The target is a STAS domain-containing protein from Saccharibacillus, possibly a single domain of it, with this sequence: MTEKYNVEVDRAKKLFIATVGGFFQMSDAEGFALKFMQEGSTIQASEYTLVVDASGLATVKQDLLDMLEQAFQMYMTLGFKKIYMVESKSAITSIQIRKIAEKTHFSGELVKSLDDVK

The binder is a nanobody of 115 residues, which starts as: QLQLVESGGGLVQAGGSMRLSCAASRNIADDWMGWHRQAPGKQRELVAKILGDSIDYADSVKGRFTISRDNTKNTVYLQMNSLKVEDTAVYYCAAIVLRRFRVYWGQGTQVTVSS

Predicted structure:
Amino acid sequence: MTEKYNVEVDRAKKLFIATVGGFFQMSDAEGFALKFMQEGSTIQASEYTLVVDASGLATVKQDLLDMLEQAFQMYMTLGFKKIYMVESKSAITSIQIRKIAEKTHFSGELVKSLDDVK
Amino acid sequence: QLQLVESGGGLVQAGGSMRLSCAASRNIADDWMGWHRQAPGKQRELVAKILGDSIDYADSVKGRFTISRDNTKNTVYLQMNSLKVEDTAVYYCAAIVLRRFRVYWGQGTQVTVSS
Repeated sequence: MTEKYNVEVDRAKKLFIATVGGFFQMSDAEGFALKFMQEGSTIQASEYTLVVDASGLATVKQDLLDMLEQAFQMYMTLGFKKIYMVESKSAITSIQIRKIAEKTHFSGELVKSLDDVK
Repeated sequence: QLQLVESGGGLVQAGGSMRLSCAASRNIADDWMGWHRQAPGKQRELVAKILGDSIDYADSVKGRFTISRDNTKNTVYLQMNSLKVEDTAVYYCAAIVLRRFRVYWGQGTQVTVSS
């Protein structure tokens, strides 16, 4: 099975890249959270830009929307120098992300592609 | 529910030391715990964090601040040495419960460093 998430650290560019895609179940969200924190423990967040690449993320199930909201809160809490989020290519999912960004007063910059990450 | 209560702040002269405490309402051994600070007119910034054996600090406090945890007391500490006027801020304790991305904050404690 293809993994629905990955976290990688680009130490040369100081990027912490969290990629999410497909239709998340609760177990996918829990696995993503664990991997995010495991990789996060290897770096000092204040030196890194967080990039959350949601371009392949499909519509988020209603029972996971609270967890997505909490993830946005976490992104802002961890002390990253700057935060980017790549919007989903799915129109429905993009609307979900934008509503949650408004609700949480998300400080990250929403961009259309990784090419817009500075 | 997780409640966090900071204590230990106050007035201290530059060059002095102070220890902050963050008491948690339940076991925190597996949680991400962090100390943040917010100076007037500035954004809240992470100064120290602990998760398991992983500890990290902001560059501005490395070598001067030490985070530690006593799991028998459900308490996280921030030992602050060689304090500078620039360290003046409200210091907040934060916890993240890994499985749920759940973030909890204390109410903060004021630290004032006088020259």

Residues are numbered sequentially along each chain, not by an antibody scheme. All structures and effects described here come from computer models, and none has been checked by experiment.

The site is mostly helical, with a hydrophobic surface around target M37, M74 and L78. From the binder's CDR3 loop, I96 lies against target M74, T77 and L78, while F101 sits among target F32, A33, M67, Q70, A71 and M74. Binder W32 in CDR1 covers target M37, T77 and L78, and CDR2 reaches a target loop at Q44. Each mutant is compared with its parent, the best design up to that point.

## Mutant 1

What's the likely effect of R to Y at position 99? No real change in binding is expected, so the parent stays. This CDR3 arginine only grazes target E30 and M67, whereas tyrosine rests against target L34. The new hydrophobic contact seems to be worth about as much as what it replaces.

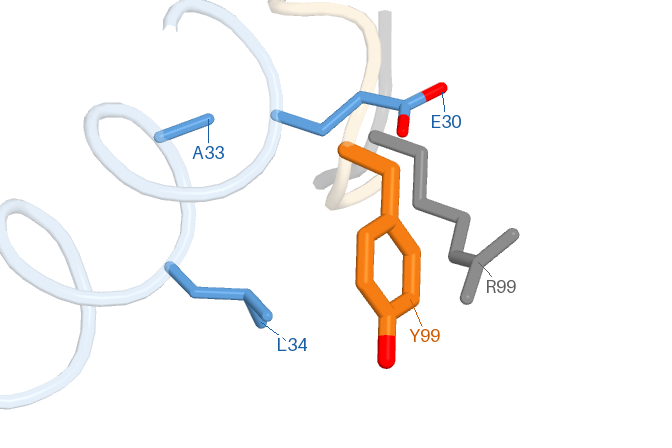
R to Y at position 99 near target E30, A33 and L34, with the old side chain gray, the new one orange and target residues blue. Each close-up shows one of several predicted models, with close polar atoms joined by dashes; the text counts only contacts that most of the models share.

## Mutant 2

Could I to L at position 96, with R to Y at position 102, weaken the interaction? Yes, it is predicted to, and both are dropped. In the parent's CDR3, I96 meets target M74, T77 and L78, and R102 lies along target Q70. The mutant cannot be placed reliably on the target. Leucine's different branching may fit less well, but neither substitution can be blamed alone.

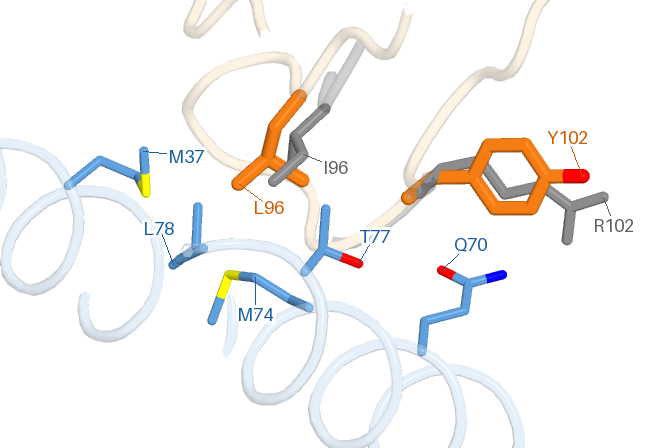
I to L at position 96 and R to Y at position 102, with target M37, Q70, M74, T77 and L78.

## Mutant 3

What's the binding outcome of D to E at position 56 together with F to Y at position 101? No meaningful shift is predicted, and neither is kept. In CDR2, the longer glutamate still touches target Q44 and adds hydrogen bonds to target A45 and S46. Tyrosine retains the phenylalanine's neighbors and bonds to the target backbone at A29 and A33. Meanwhile, binder W32 loses target M37. Extra hydrogen bonds need not help, perhaps because polar groups must give up water to form them.

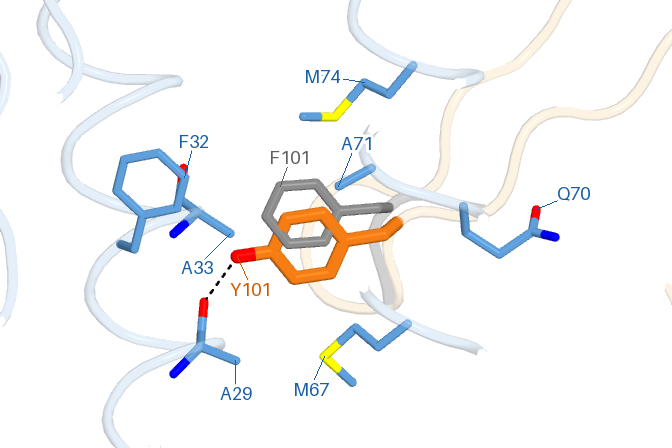
F to Y at position 101 among target A29, F32, A33, M67, Q70, A71 and M74.

## Mutant 4

Is binding impaired by R to H at position 102? No, it's predicted to be preserved, and the parent stands. Histidine lies against target Q70 as arginine does, and adds a hydrogen bond to it. This suggests that a long, charged side chain is not essential here.

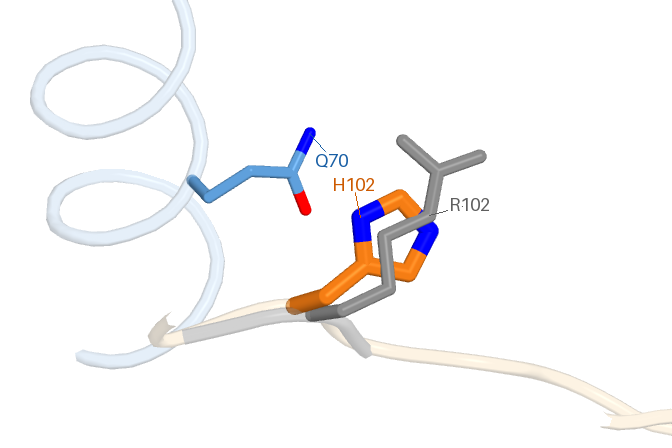
R to H at position 102 beside target Q70.

## Mutant 5

Does I to G at position 96 make this binder stickier? No, it is expected to be less sticky, so isoleucine stays. Glycine has no side chain to set against target M74, T77 and L78, and the model finds no dependable arrangement for the complex. A gap over this hydrophobic patch and a floppier CDR3 are both plausible causes.

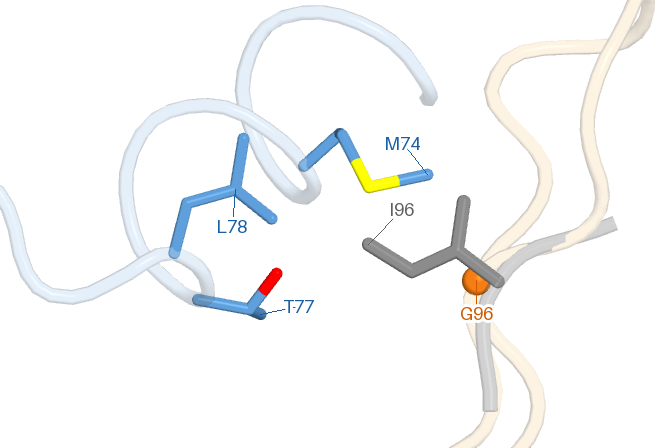
I to G at position 96 facing target M74, T77 and L78.

## Mutant 6

What's the likely effect of A to K at position 94? A large predicted loss in binding, and the mutant is set aside. The alanine, at the base of CDR3, only brushes target T77. With lysine, the binding geometry becomes uncertain. There may simply be no room for a long, charged side chain.

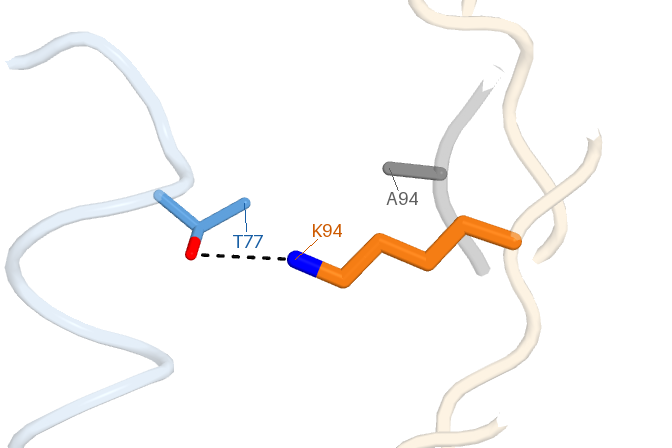
A to K at position 94 near target T77.

## Mutant 7

Could D to G at position 53 weaken the interaction? Unlikely; it is expected to stay similar, and the parent is retained. Neither residue makes lasting contact with the target from this CDR2 position, which probably explains why removing the charge matters so little.

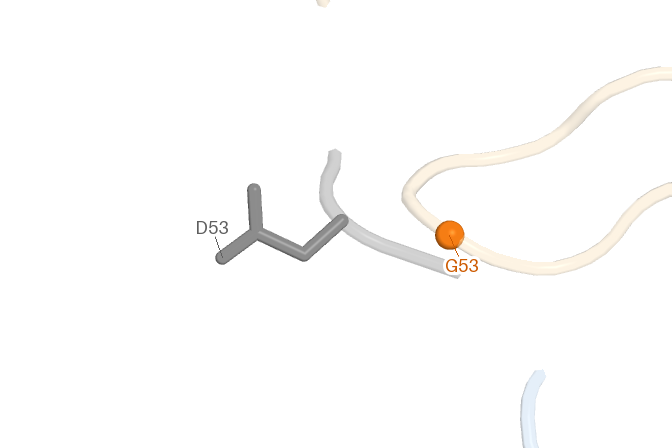
D to G at position 53, with no target residue close enough to draw.

## Mutant 8

What's the binding outcome of D to N at position 56 plus R to T at position 100? A large predicted improvement, and this mutant becomes the parent. Asparagine touches target Q44 just as aspartate does. In CDR3, threonine skims target M67 and Q70 like the arginine before it, and also target A33.

The clearer changes are elsewhere: binder I96 gains contact with target M37, binder R99 with target L34, and binder F101 with target A29. Removing the two charges may let the loops settle closer, though the credit cannot be divided between the substitutions.

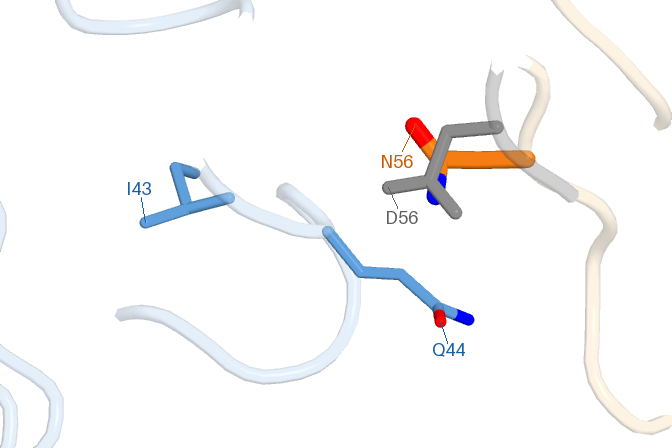
D to N at position 56 beside target I43 and Q44.

## Mutant 9

Is binding impaired by L to Y at position 98? Not at all; the model has it enhanced, and tyrosine is carried forward. At this CDR3 position, leucine contacts target M37, while tyrosine meets target L34. The larger ring may cover the helix better, although trading one contact for another does not establish why.

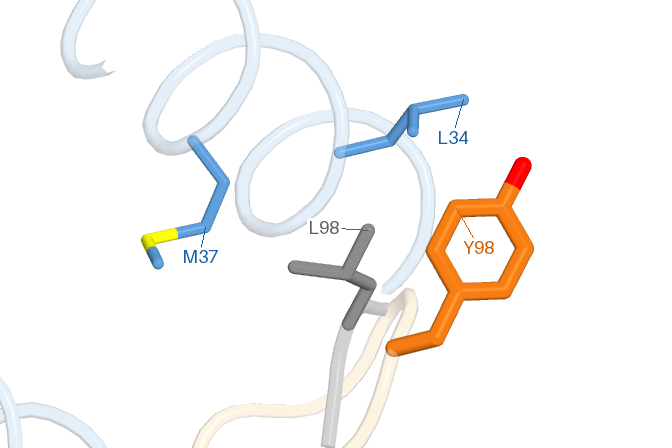
L to Y at position 98 with target L34 and M37.

## Mutant 10

Do S to L at position 54 and V to Y at position 103 make the binder stickier? No, far less sticky by prediction, so both are discarded. The parent's S54, in CDR2, hydrogen-bonds to the backbone of target S41, and its V103, in CDR3, nestles against target Q73, M74 and T77. The mutant has no trustworthy placement. Leucine cannot make the serine's bond and tyrosine may crowd the helix, so either could be responsible.

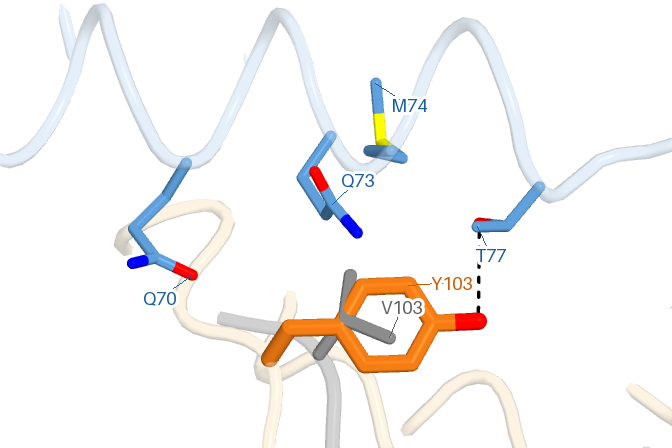
V to Y at position 103 near target Q70, Q73, M74 and T77.

## Mutant 11

What's the likely effect of S to T at position 54? An expected loss in binding, so serine remains. Threonine still touches target S41 but loses the hydrogen bond to its backbone. Both side chains carry a hydroxyl, but threonine's extra methyl may keep it from pointing the same way.

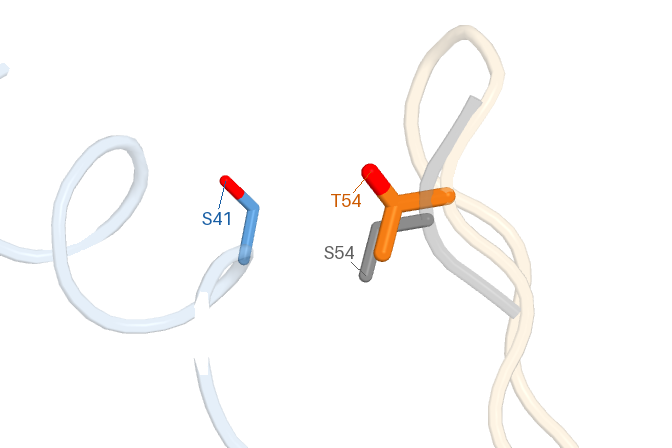
S to T at position 54 beside target S41.

## Mutant 12

Could W to R at position 32 weaken the interaction? Yes, it is predicted to weaken it greatly, and the parent is unchanged. Tryptophan spreads across target M37, T77 and L78, whereas the arginine mutant yields no convincing complex. A flexible, charged side chain is presumably a poor replacement for a broad ring on this largely nonpolar surface.

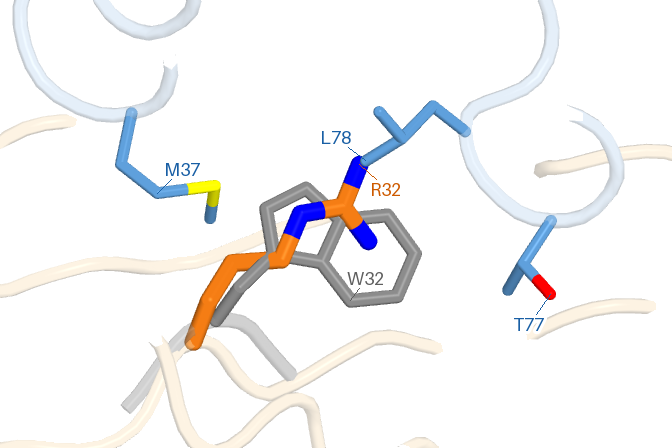
W to R at position 32 facing target M37, T77 and L78.

## Mutant 13

What's the binding outcome of W to Y at position 32? A large computed reduction, so tryptophan stays. Tyrosine holds on to target M37 but loses target T77 and L78. In the binder's framework, H36 loses its hydrogen bond to the backbone of target T77, and L46 leaves target G79. New hydrogen bonds from binder K49 and S54 to target G40, S41 and I43 apparently do not compensate. The position seems to need tryptophan's size as well as its aromatic character.

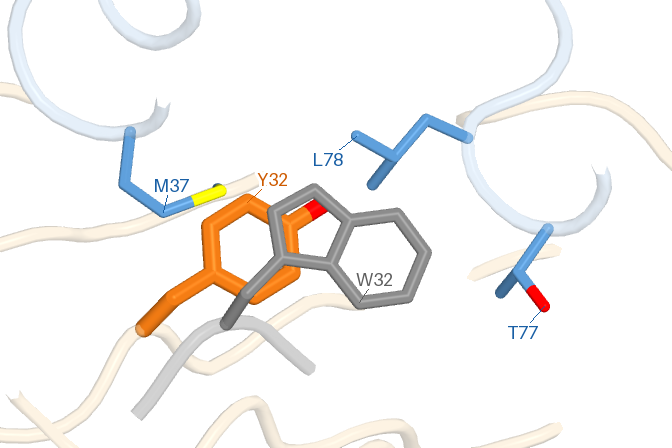
W to Y at position 32 with target M37, T77 and L78.

## Mutant 14

Is binding impaired by R to Q at position 99? Yes, it's predicted to be impaired, and glutamine is not kept. In this parent, arginine rests on target L34. Glutamine gives that up for glancing contact with target E30 and M67, while target M37 exchanges binder W32 for binder Y98. The shorter, neutral side chain may hold the loop less well.

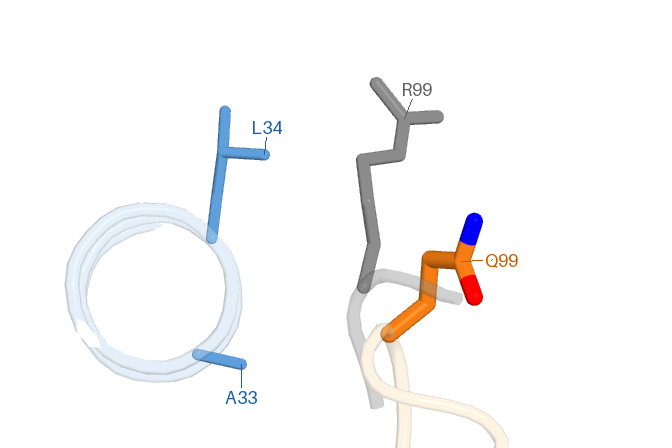
R to Q at position 99 near target A33 and L34.

## Mutant 15

Does R to F at position 99 make the binder stickier? No, it is modelled as much less sticky, so arginine remains. Phenylalanine keeps the contact with target L34, and the backbone of binder V103 even gains a hydrogen bond to target Q70, so the contacts do not explain the loss. Tyrosine is tolerated here in the starting design, which suggests that its hydroxyl or the surrounding sequence matters.

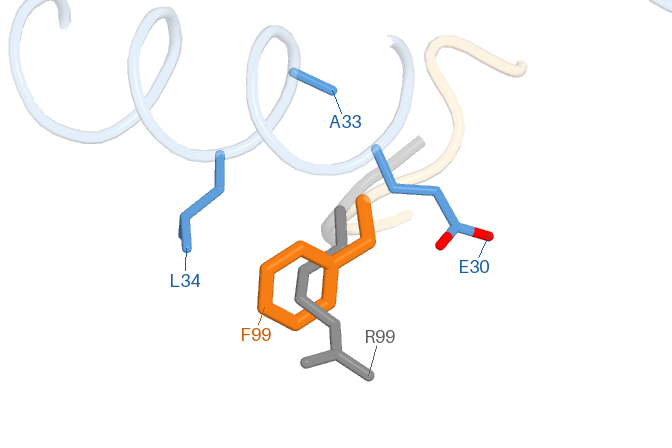
R to F at position 99 near target E30, A33 and L34.

## Mutant 16

What's the likely effect of N to T at position 56? A predicted loss in binding, and asparagine is retained. Both residues lie against target Q44, leaving no obvious cause in the contacts. Asparagine's amide may suit this target loop better than a shorter, branched side chain does.

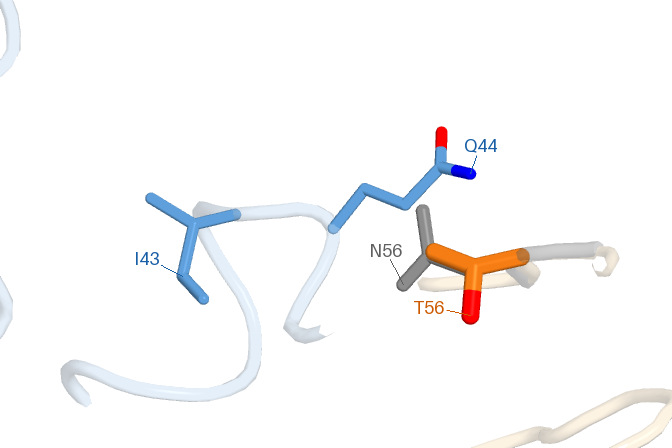
N to T at position 56 beside target I43 and Q44.

## Mutant 17

Could I to W at position 96 weaken the interaction? Unlikely; it is expected to strengthen it, and this mutant becomes the parent. Tryptophan keeps isoleucine's contacts with target M74, T77 and L78 and adds a hydrogen bond to that threonine.

Its neighbors adjust too. Binder W32 leaves target T77 and L78 and picks up target S41, binder H36 settles against target T77, and binder K49 bonds to the backbone of target L78. The backbone of binder Y57 loses a bond to target Q44. A large ring with a hydrogen-bond donor plausibly fills this patch more completely, consistent with the predicted loss for glycine.

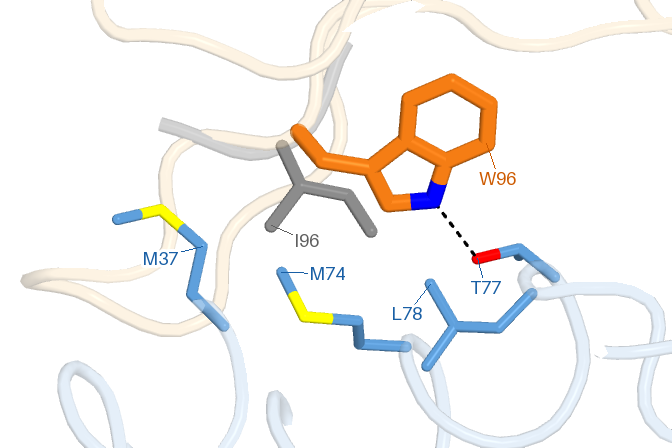
I to W at position 96 among target M37, M74, T77 and L78.

## Mutant 18

What's the binding outcome of Y to I at position 98? No meaningful shift is expected, so tyrosine stays. In this parent it touches target A33, F36, M37 and M74, of which isoleucine keeps A33 and M37. Binder W32 trades target S41 for target G40 and L78, which may offset the smaller footprint.

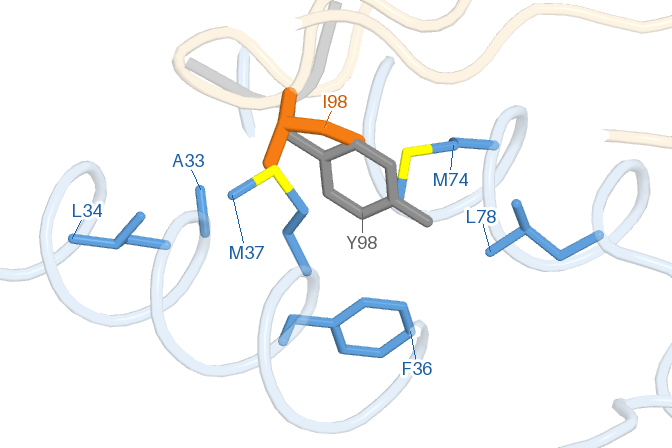
Y to I at position 98 with target A33, L34, F36, M37, M74 and L78.

## The resulting design

The best design overall is mutant 17, predicted to bind far better than the start. It carries D to N at position 56, I to W at position 96, L to Y at position 98 and R to T at position 100.

Its sequence is: QLQLVESGGGLVQAGGSMRLSCAASRNIADDWMGWHRQAPGKQRELVAKILGDSINYADSVKGRFTISRDNTKNTVYLQMNSLKVEDTAVYYCAAWVYRTFRVYWGQGTQVTVSS

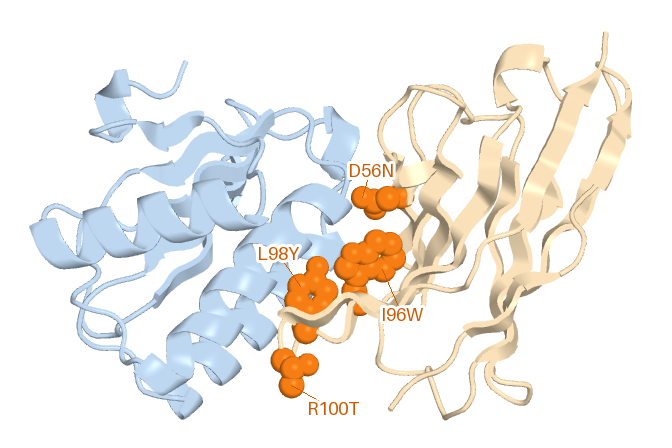
The whole final complex, with the target pale blue, the binder pale orange and side chains that differ from the start as orange spheres.

## What this target wants

The predictions favor large hydrophobic side chains across the target's helices. Binder W96 covers target M74, T77 and L78, binder W32 meets target M37 and S41, and binder F101 spans the surface from target F32 to M74. Position 98 accepts tyrosine or isoleucine.

Around that core, they favor compact polar residues: binder S54 bonds to the target backbone at S41, and binder N56 to the backbone at target I43 and A45. The gain from that asparagine over aspartate is seen only alongside binder T100. Binder R102 forms a salt bridge with target D66, though histidine serves about as well in the starting design. Arginine is the safest choice at binder position 99.

The models argue against replacing binder W32 with arginine or tyrosine, removing the side chain at 96, putting lysine at 94, using threonine at 54 or 56, and using glutamine or phenylalanine at 99. Leucine at 96 with tyrosine at 102, and leucine at 54 with tyrosine at 103, are disfavored as pairs. An added hydrogen bond alone is no promise of better predicted binding, especially when hydrophobic contact is lost along the way.